Researcher: How does a small protein cover a broad hydrophobic surface while accommodating the acidic residues around it? That is the problem at this site on a DUF4252 domain-containing protein from a Saprospiraceae bacterium.

The target sequence is: MKPIATILIFFLFISSSFSQSLSPDKFINKIKKEDSAFAFTVPGWLIRAASGFATRDLEDKERRIVQELTSHIKKLRFVVAETLPDNFDETFSSLKFYMSKNNYESLIQVRDEGNNVNLWAKFDDDIIKRLVISVIGEEESVVLNIKSNLNMAVLERMEFFKEWKDMP

The starting minibinder is: MKKYASIISTFLNLLGEFYREFKKADSEEEREEIFKKYSDKLDEFADKNDSDEFKILKRLFKILIEAVVIEAEEESEE

Structure prediction before any mutation:
Amino acid sequence: MKPIATILIFFLFISSSFSQSLSPDKFINKIKKEDSAFAFTVPGWLIRAASGFATRDLEDKERRIVQELTSHIKKLRFVVAETLPDNFDETFSSLKFYMSKNNYESLIQVRDEGNNVNLWAKFDDDIIKRLVISVIGEEESVVLNIKSNLNMAVLERMEFFKEWKDMP
Amino acid sequence: MKKYASIISTFLNLLGEFYREFKKADSEEEREEIFKKYSDKLDEFADKNDSDEFKILKRLFKILIEAVVIEAEEESEE
Repeated sequence: MKPIATILIFFLFISSSFSQSLSPDKFINKIKKEDSAFAFTVPGWLIRAASGFATRDLEDKERRIVQELTSHIKKLRFVVAETLPDNFDETFSSLKFYMSKNNYESLIQVRDEGNNVNLWAKFDDDIIKRLVISVIGEEESVVLNIKSNLNMAVLERMEFFKEWKDMP
Repeated sequence: MKKYASIISTFLNLLGEFYREFKKADSEEEREEIFKKYSDKLDEFADKNDSDEFKILKRLFKILIEAVVIEAEEESEE
């Protein structure tokens, strides 16, 4: 057998062994096909409009922080479902593979009382470009995908973020 | 990390429960009751966690459920 044919056969075998890559948007799309699923997309202009009304009663410090956070959110998608696709373990592995190959950092990965909580963030220098949160539970699962242009300096003013960043 | 994971899962589960009930509601009166119900649930949870960060998360949650209401009103006017 020629070396080239052997290499091609081996490459095909390796390719078939890889988990498929599945972006956060496609991951949400698969979950929203469940009969029990509801999905919602919030455009950035709606977040800013709602923020303008919802912060009028806040003191200056809290109002400025909330308005700065919301002013840098470009789009938000979420899905909630009581059931998951039949091949969910494979689907979730495909998402994790995508995250590892697309410069997402896993910031939270915790199992808490039947909930599998994951939080990933994609950075461009000091800017959060994407934040993905999944809560996979026994009775309900929720996935949130946020597209943003949020500077880390805004989060560093929050004591909770400083504690979280320093955790092992 | 377990504290923050618990807060995150509570917020997202409340959001998910809100949205499912809101979408299944048959009347504007039902939708208003559901909005108030989940606003109250969030306020109760927030009162147990008195921090500046949690006040911000509470407000972000209220912004999201308001956005759901606004979009639903626009769809019904079509």

Modeller: Every structure and outcome here is a computed view of the interface, with no laboratory measurement behind it. The binder presents two helices. Helix 1 lies across target strands carrying Phe38, Phe78 and Val135, while helix 3 mainly meets target helices bearing Leu46, Ala50 and Val66.

Researcher: What does Gly16Lys/Arg59Val/Glu66Ala do in the first round?

Modeller: Predicted affinity is about unchanged, so the start remains the running best. Binder Lys16 adds a salt bridge to target Glu140. However, Val59 gives up arginine's salt bridge to target Asp57 and hydrogen bond to the Ala54 backbone, and Ala66 loses touch with target Ala50. Gains and losses may cancel.

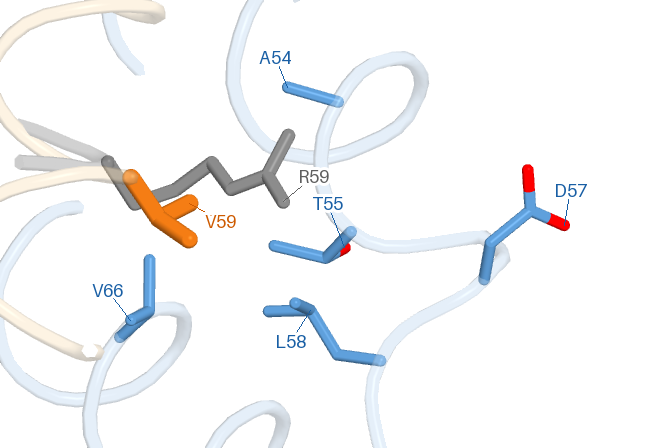
Arg59Val, with the old side chain gray, the new one orange, and target residues including Ala54, Asp57 and Leu58 blue. Only one of the repeated predictions is pictured each time, with dashes for its possible hydrogen bonds; the discussion ignores those that don't recur across predictions.

Researcher: And Gly16Val alone?

Modeller: It is predicted to weaken binding. The binder's glycine only grazes target Val80, Glu140 and Val142, and the variant cannot be placed reliably. Since the previous round accommodates lysine here, valine's branching close to the helix backbone is a likelier problem than size.

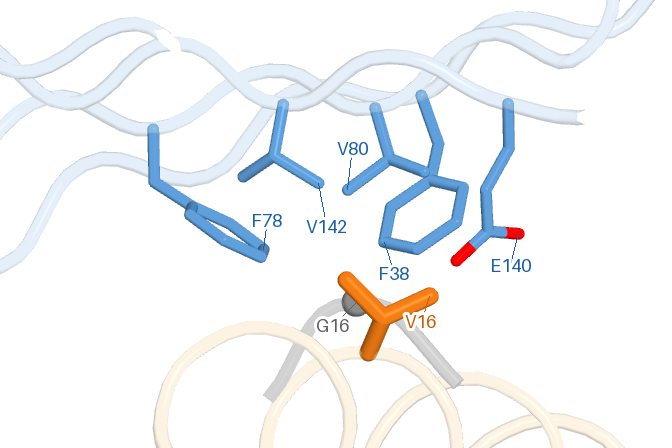
Gly16Val beside target Val80, Glu140 and Val142.

Researcher: What about Tyr19Glu, further along helix 1?

Modeller: That is a predicted loss. Binder Tyr19 rests against target Phe38, Phe40 and Phe78 and hydrogen-bonds to the Ala39 backbone. The variant's binding geometry is uncertain, but burying a carboxylate among aromatic rings would probably be costly.

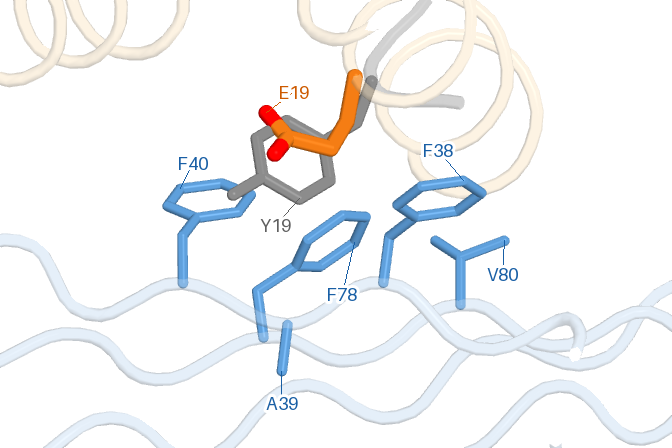
Tyr19Glu with target Phe38, Ala39, Phe40 and Phe78.

Researcher: How does Ser9Ala/Leu15Met/Ala67Glu fare?

Modeller: It is a poorer predicted binder. Originally, Ser9 skims target Asn115, Val117 and Val135, Leu15 meets target Phe78, and Ala67 meets target Leu46. No dependable arrangement emerges afterward. A charge beside that leucine is a plausible cause, though the three mutations cannot be separated.

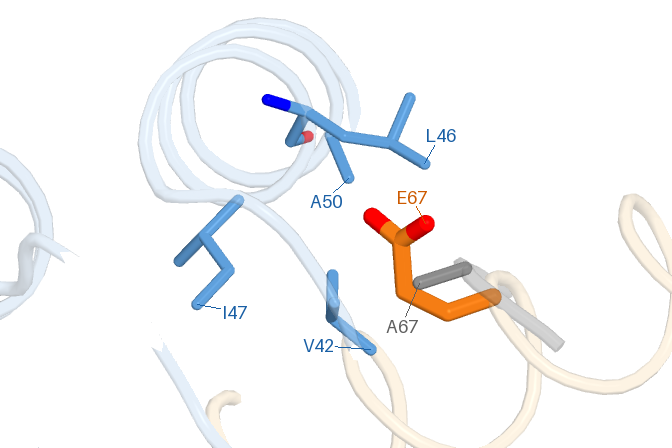
Ala67Glu near target Val42, Leu46, Ile47 and Ala50.

Researcher: What happens with Met1Ser/Asp52Glu?

Modeller: The pair is predicted to strengthen binding and becomes the running best. At the binder's N-terminus, methionine touches target Ile108, Trp164 and Met167, whereas serine keeps only Met167. On helix 3, Asp52 sits near the like charge of target Glu62, while Glu52 reaches target Glu159. The longer side chain may ease repulsion, but its new neighbor is also acidic, so the contacts do not clearly explain the gain.

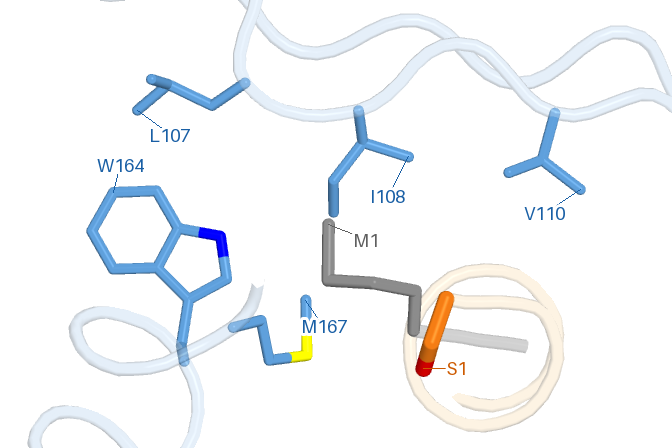
Met1Ser with target Ile108, Trp164 and Met167.

Researcher: From there, what does Lys2Tyr/Ala67Trp/Val68Tyr do?

Modeller: Predicted affinity is far lower, and the binder's placement becomes uncertain. The mutations remove the lysine that pairs with target Asp112 and put large rings where small side chains meet target Leu46 and Phe40. Crowding and the missing salt bridge could both contribute.

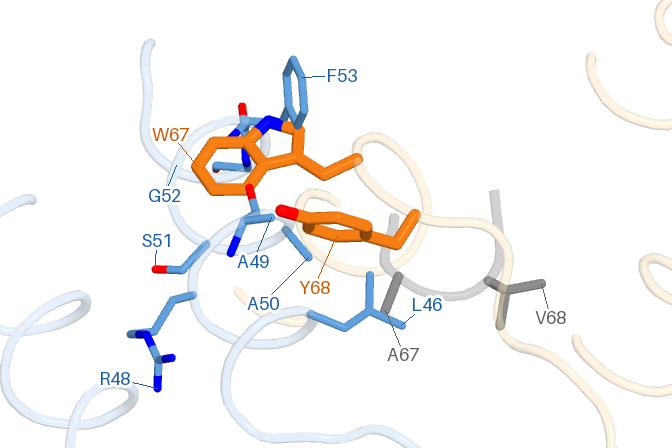
Ala67Trp/Val68Tyr overlaid on the earlier design's pose, with target Leu46, Ala50 and Phe53.

Researcher: And Asn13His/Tyr19Ile/Leu60His?

Modeller: This round gives a large predicted loss, with no trustworthy geometry to inspect. Beforehand, Asn13 lightly touches the target around Val135, and Leu60 brushes target Leu69 and Thr70. Histidine may be too polar at binder position 60, and branched isoleucine may fit the target's phenylalanines poorly, but neither effect is isolated.

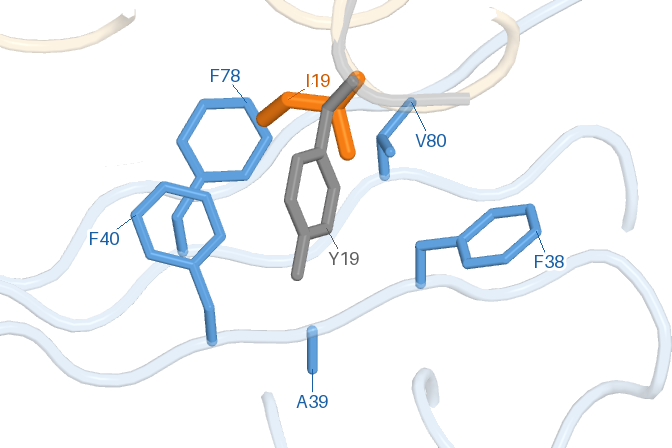
Tyr19Ile among target Phe38, Phe40 and Phe78.

Researcher: What comes of Ala5Val, early in helix 1?

Modeller: It is computed to be strongly unfavorable. Valine keeps alanine's contacts with target Val110 and Val117 and adds Ile108. Elsewhere, however, binder Lys2 loses its salt bridge to target Asp112, and binder Ser9 and Glu66 part from target Val135 and Phe53, respectively. The extra bulk may shift the binder, so more local packing need not help.

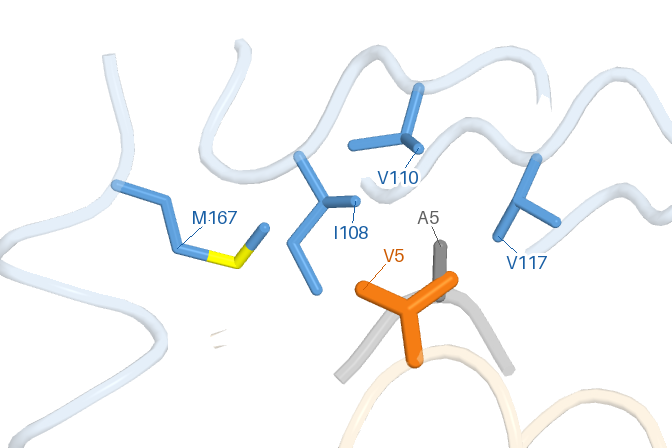
Ala5Val beside target Ile108, Val110 and Val117.

Researcher: How about Val68Thr on helix 3?

Modeller: Predicted affinity is lower. Both side chains touch target Phe40, but threonine swaps a methyl for a hydroxyl, which probably suits that nonpolar surface less well. Binder Tyr19 also loses its hydrogen bond to target Ala39, although helix 3 picks up contacts elsewhere.

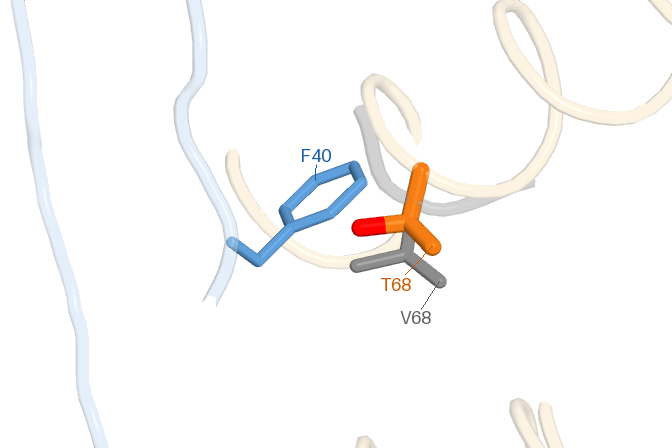
Val68Thr against target Phe40.

Researcher: What does Glu53Pro/Glu71Val give?

Modeller: A poorer predicted binder. Pro53 still meets target Phe160 and removes a negative charge near target Glu163, but proline constrains the backbone. Val71 lacks glutamate's contact with target Phe40 and only skims Leu46, while binder Ile56 loses target Met158. Either mutation could be responsible.

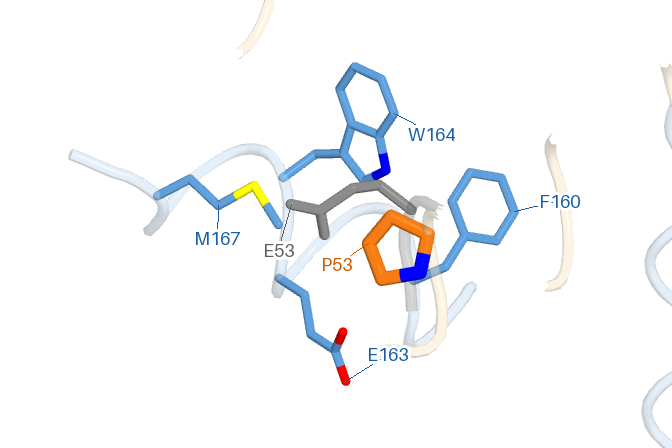
Glu53Pro with target Phe160, Glu163 and Trp164.

Researcher: And Tyr19Asn/Glu74Arg?

Modeller: The combination is computed to be unfavorable. Binder Asn19 retains target Phe38 and Phe78 but loses Phe40 and the Ala39 hydrogen bond. Binder position 74 hardly reaches target Trp45 with either side chain, which suggests that the small, polar asparagine matters more.

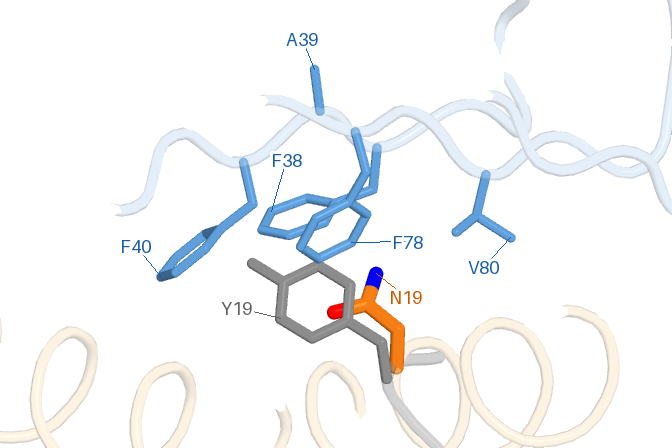
Tyr19Asn near target Phe38, Ala39, Phe40 and Phe78.

Researcher: What about Tyr19Met?

Modeller: Predicted affinity is higher, making this the running best. Methionine keeps contact with target Phe38, Phe40 and Phe78 while giving up the Ala39 hydrogen bond, so that bond appears dispensable. Its flexible, nonpolar chain may settle more comfortably among the rings. Elsewhere, binder Ile56 gains target Ile65, binder Val68 gains target Phe78, and binder Glu17 no longer sits close to acidic target Glu140.

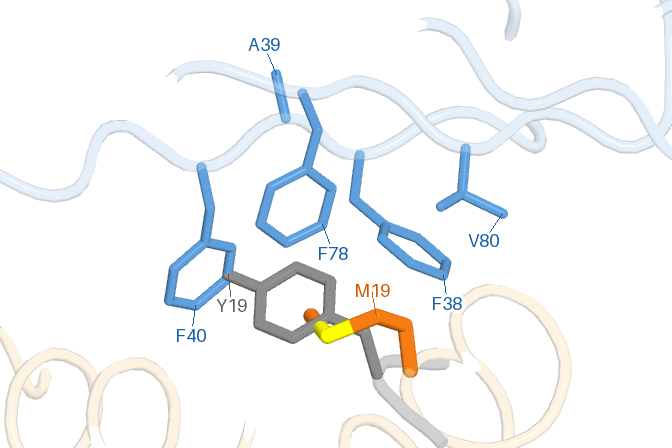
Tyr19Met among target Phe38, Phe40 and Phe78.

Researcher: On that background, how does Ile56Ala/Glu66Met do?

Modeller: It is predicted to weaken binding greatly. Binder Ile56 nestles against target Ile65, Val66 and Met158, whereas alanine makes no lasting contact. Met66 sits more closely than glutamate against target Ala50, Phe53 and Ala54. Losing the isoleucine anchor is the likelier cause, though it is not tested alone.

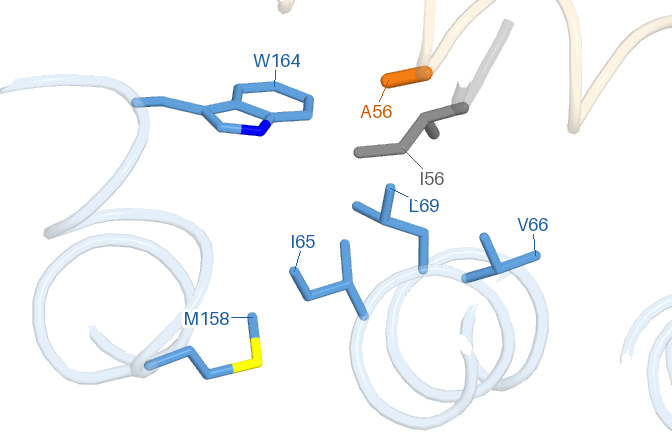
Ile56Ala with target Ile65, Val66 and Met158.

Researcher: What follows from Leu12Arg/Glu53Asp/Arg59Ala?

Modeller: A large predicted gain, and a new running best. Binder Leu12 touches target Ile133, Val135 and Val142. Arginine keeps both valines and adds hydrogen bonds to target Asn115 and the Glu140 backbone, plausibly suiting a spot where hydrophobic surface meets an acidic edge. Binder Glu53 hydrogen-bonds to the backbone of target Phe160, and the shorter Asp53 engages the Glu159 backbone too. Binder Ala59 keeps target Val66 but loses the Asp57 salt bridge and Ala54 hydrogen bond. The new hydrogen bonds may outweigh those losses, but no single mutation can take the credit. Binder Ala5 also leaves target Val110 and Val117.

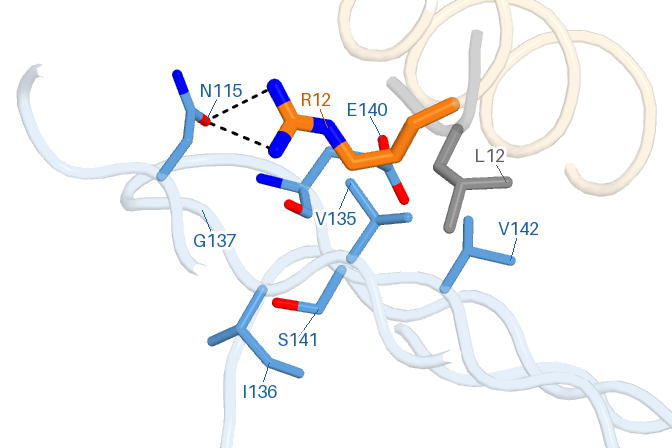
Leu12Arg with target Asn115, Val135, Glu140 and Val142.

Researcher: And Ala5Val/Met19Tyr?

Modeller: That is computed to be unfavorable, so the running best stands. Val5 presses against target Asp112, Asn115 and Trp164, a patch that alanine scarcely reaches. Tyr19 lacks methionine's contact with target Phe40 and does not recover the Ala39 hydrogen bond. The result agrees with the earlier single mutations at both positions.

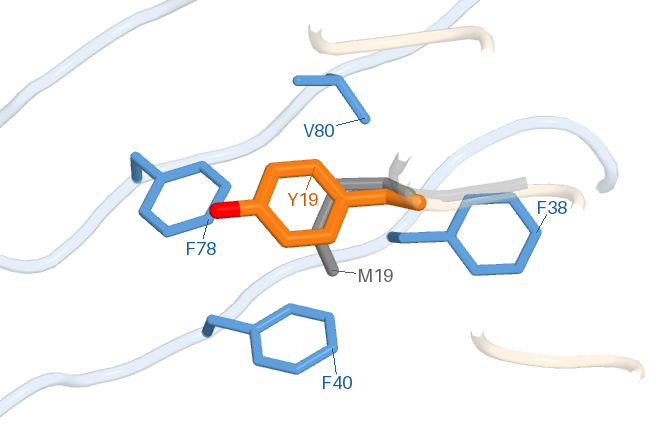
Met19Tyr beside target Phe38, Phe40, Phe78 and Val80.

Researcher: Which design is best overall?

Modeller: The one carrying Met1Ser/Leu12Arg/Tyr19Met/Asp52Glu/Glu53Asp/Arg59Ala. It is a far better predicted binder than the start, with a confidently modelled interface.

Its sequence is: SKKYASIISTFRNLLGEFMREFKKADSEEEREEIFKKYSDKLDEFADKNDSEDFKILKALFKILIEAVVIEAEEESEE

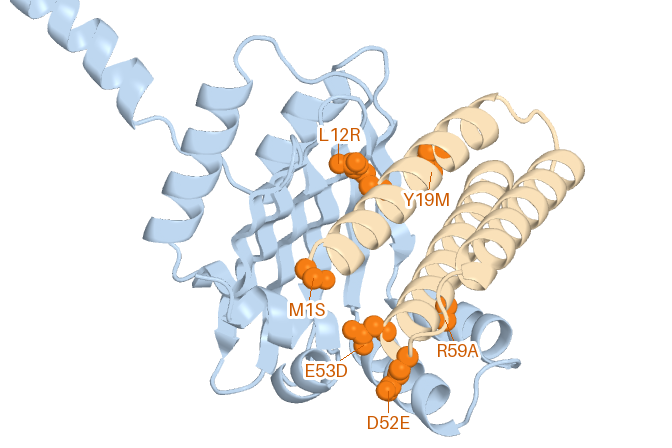
The whole final complex, with the target pale blue, the binder pale orange, and side chains that differ from the start as orange spheres.

Researcher: What does this target want from a binder?

Modeller: The predictions favor a closely fitted nonpolar face with hydrogen bonds at its edges. They prefer flexible methionine at binder position 19 for the target's phenylalanine cluster, and valine at 68 against target Phe40. Evidence from combined mutations also supports a substantial hydrophobic residue at binder position 56 against target Ile65, Val66 and Met158, along with arginine at 12 and aspartate at 53 to reach the target's backbone. The salt bridge from binder position 59 appears optional.

They also favor keeping binder position 5 small, and probably 67 as well. The things to avoid in the binder are valine at 16, acidic or small polar residues at 19, and a hydroxyl at 68.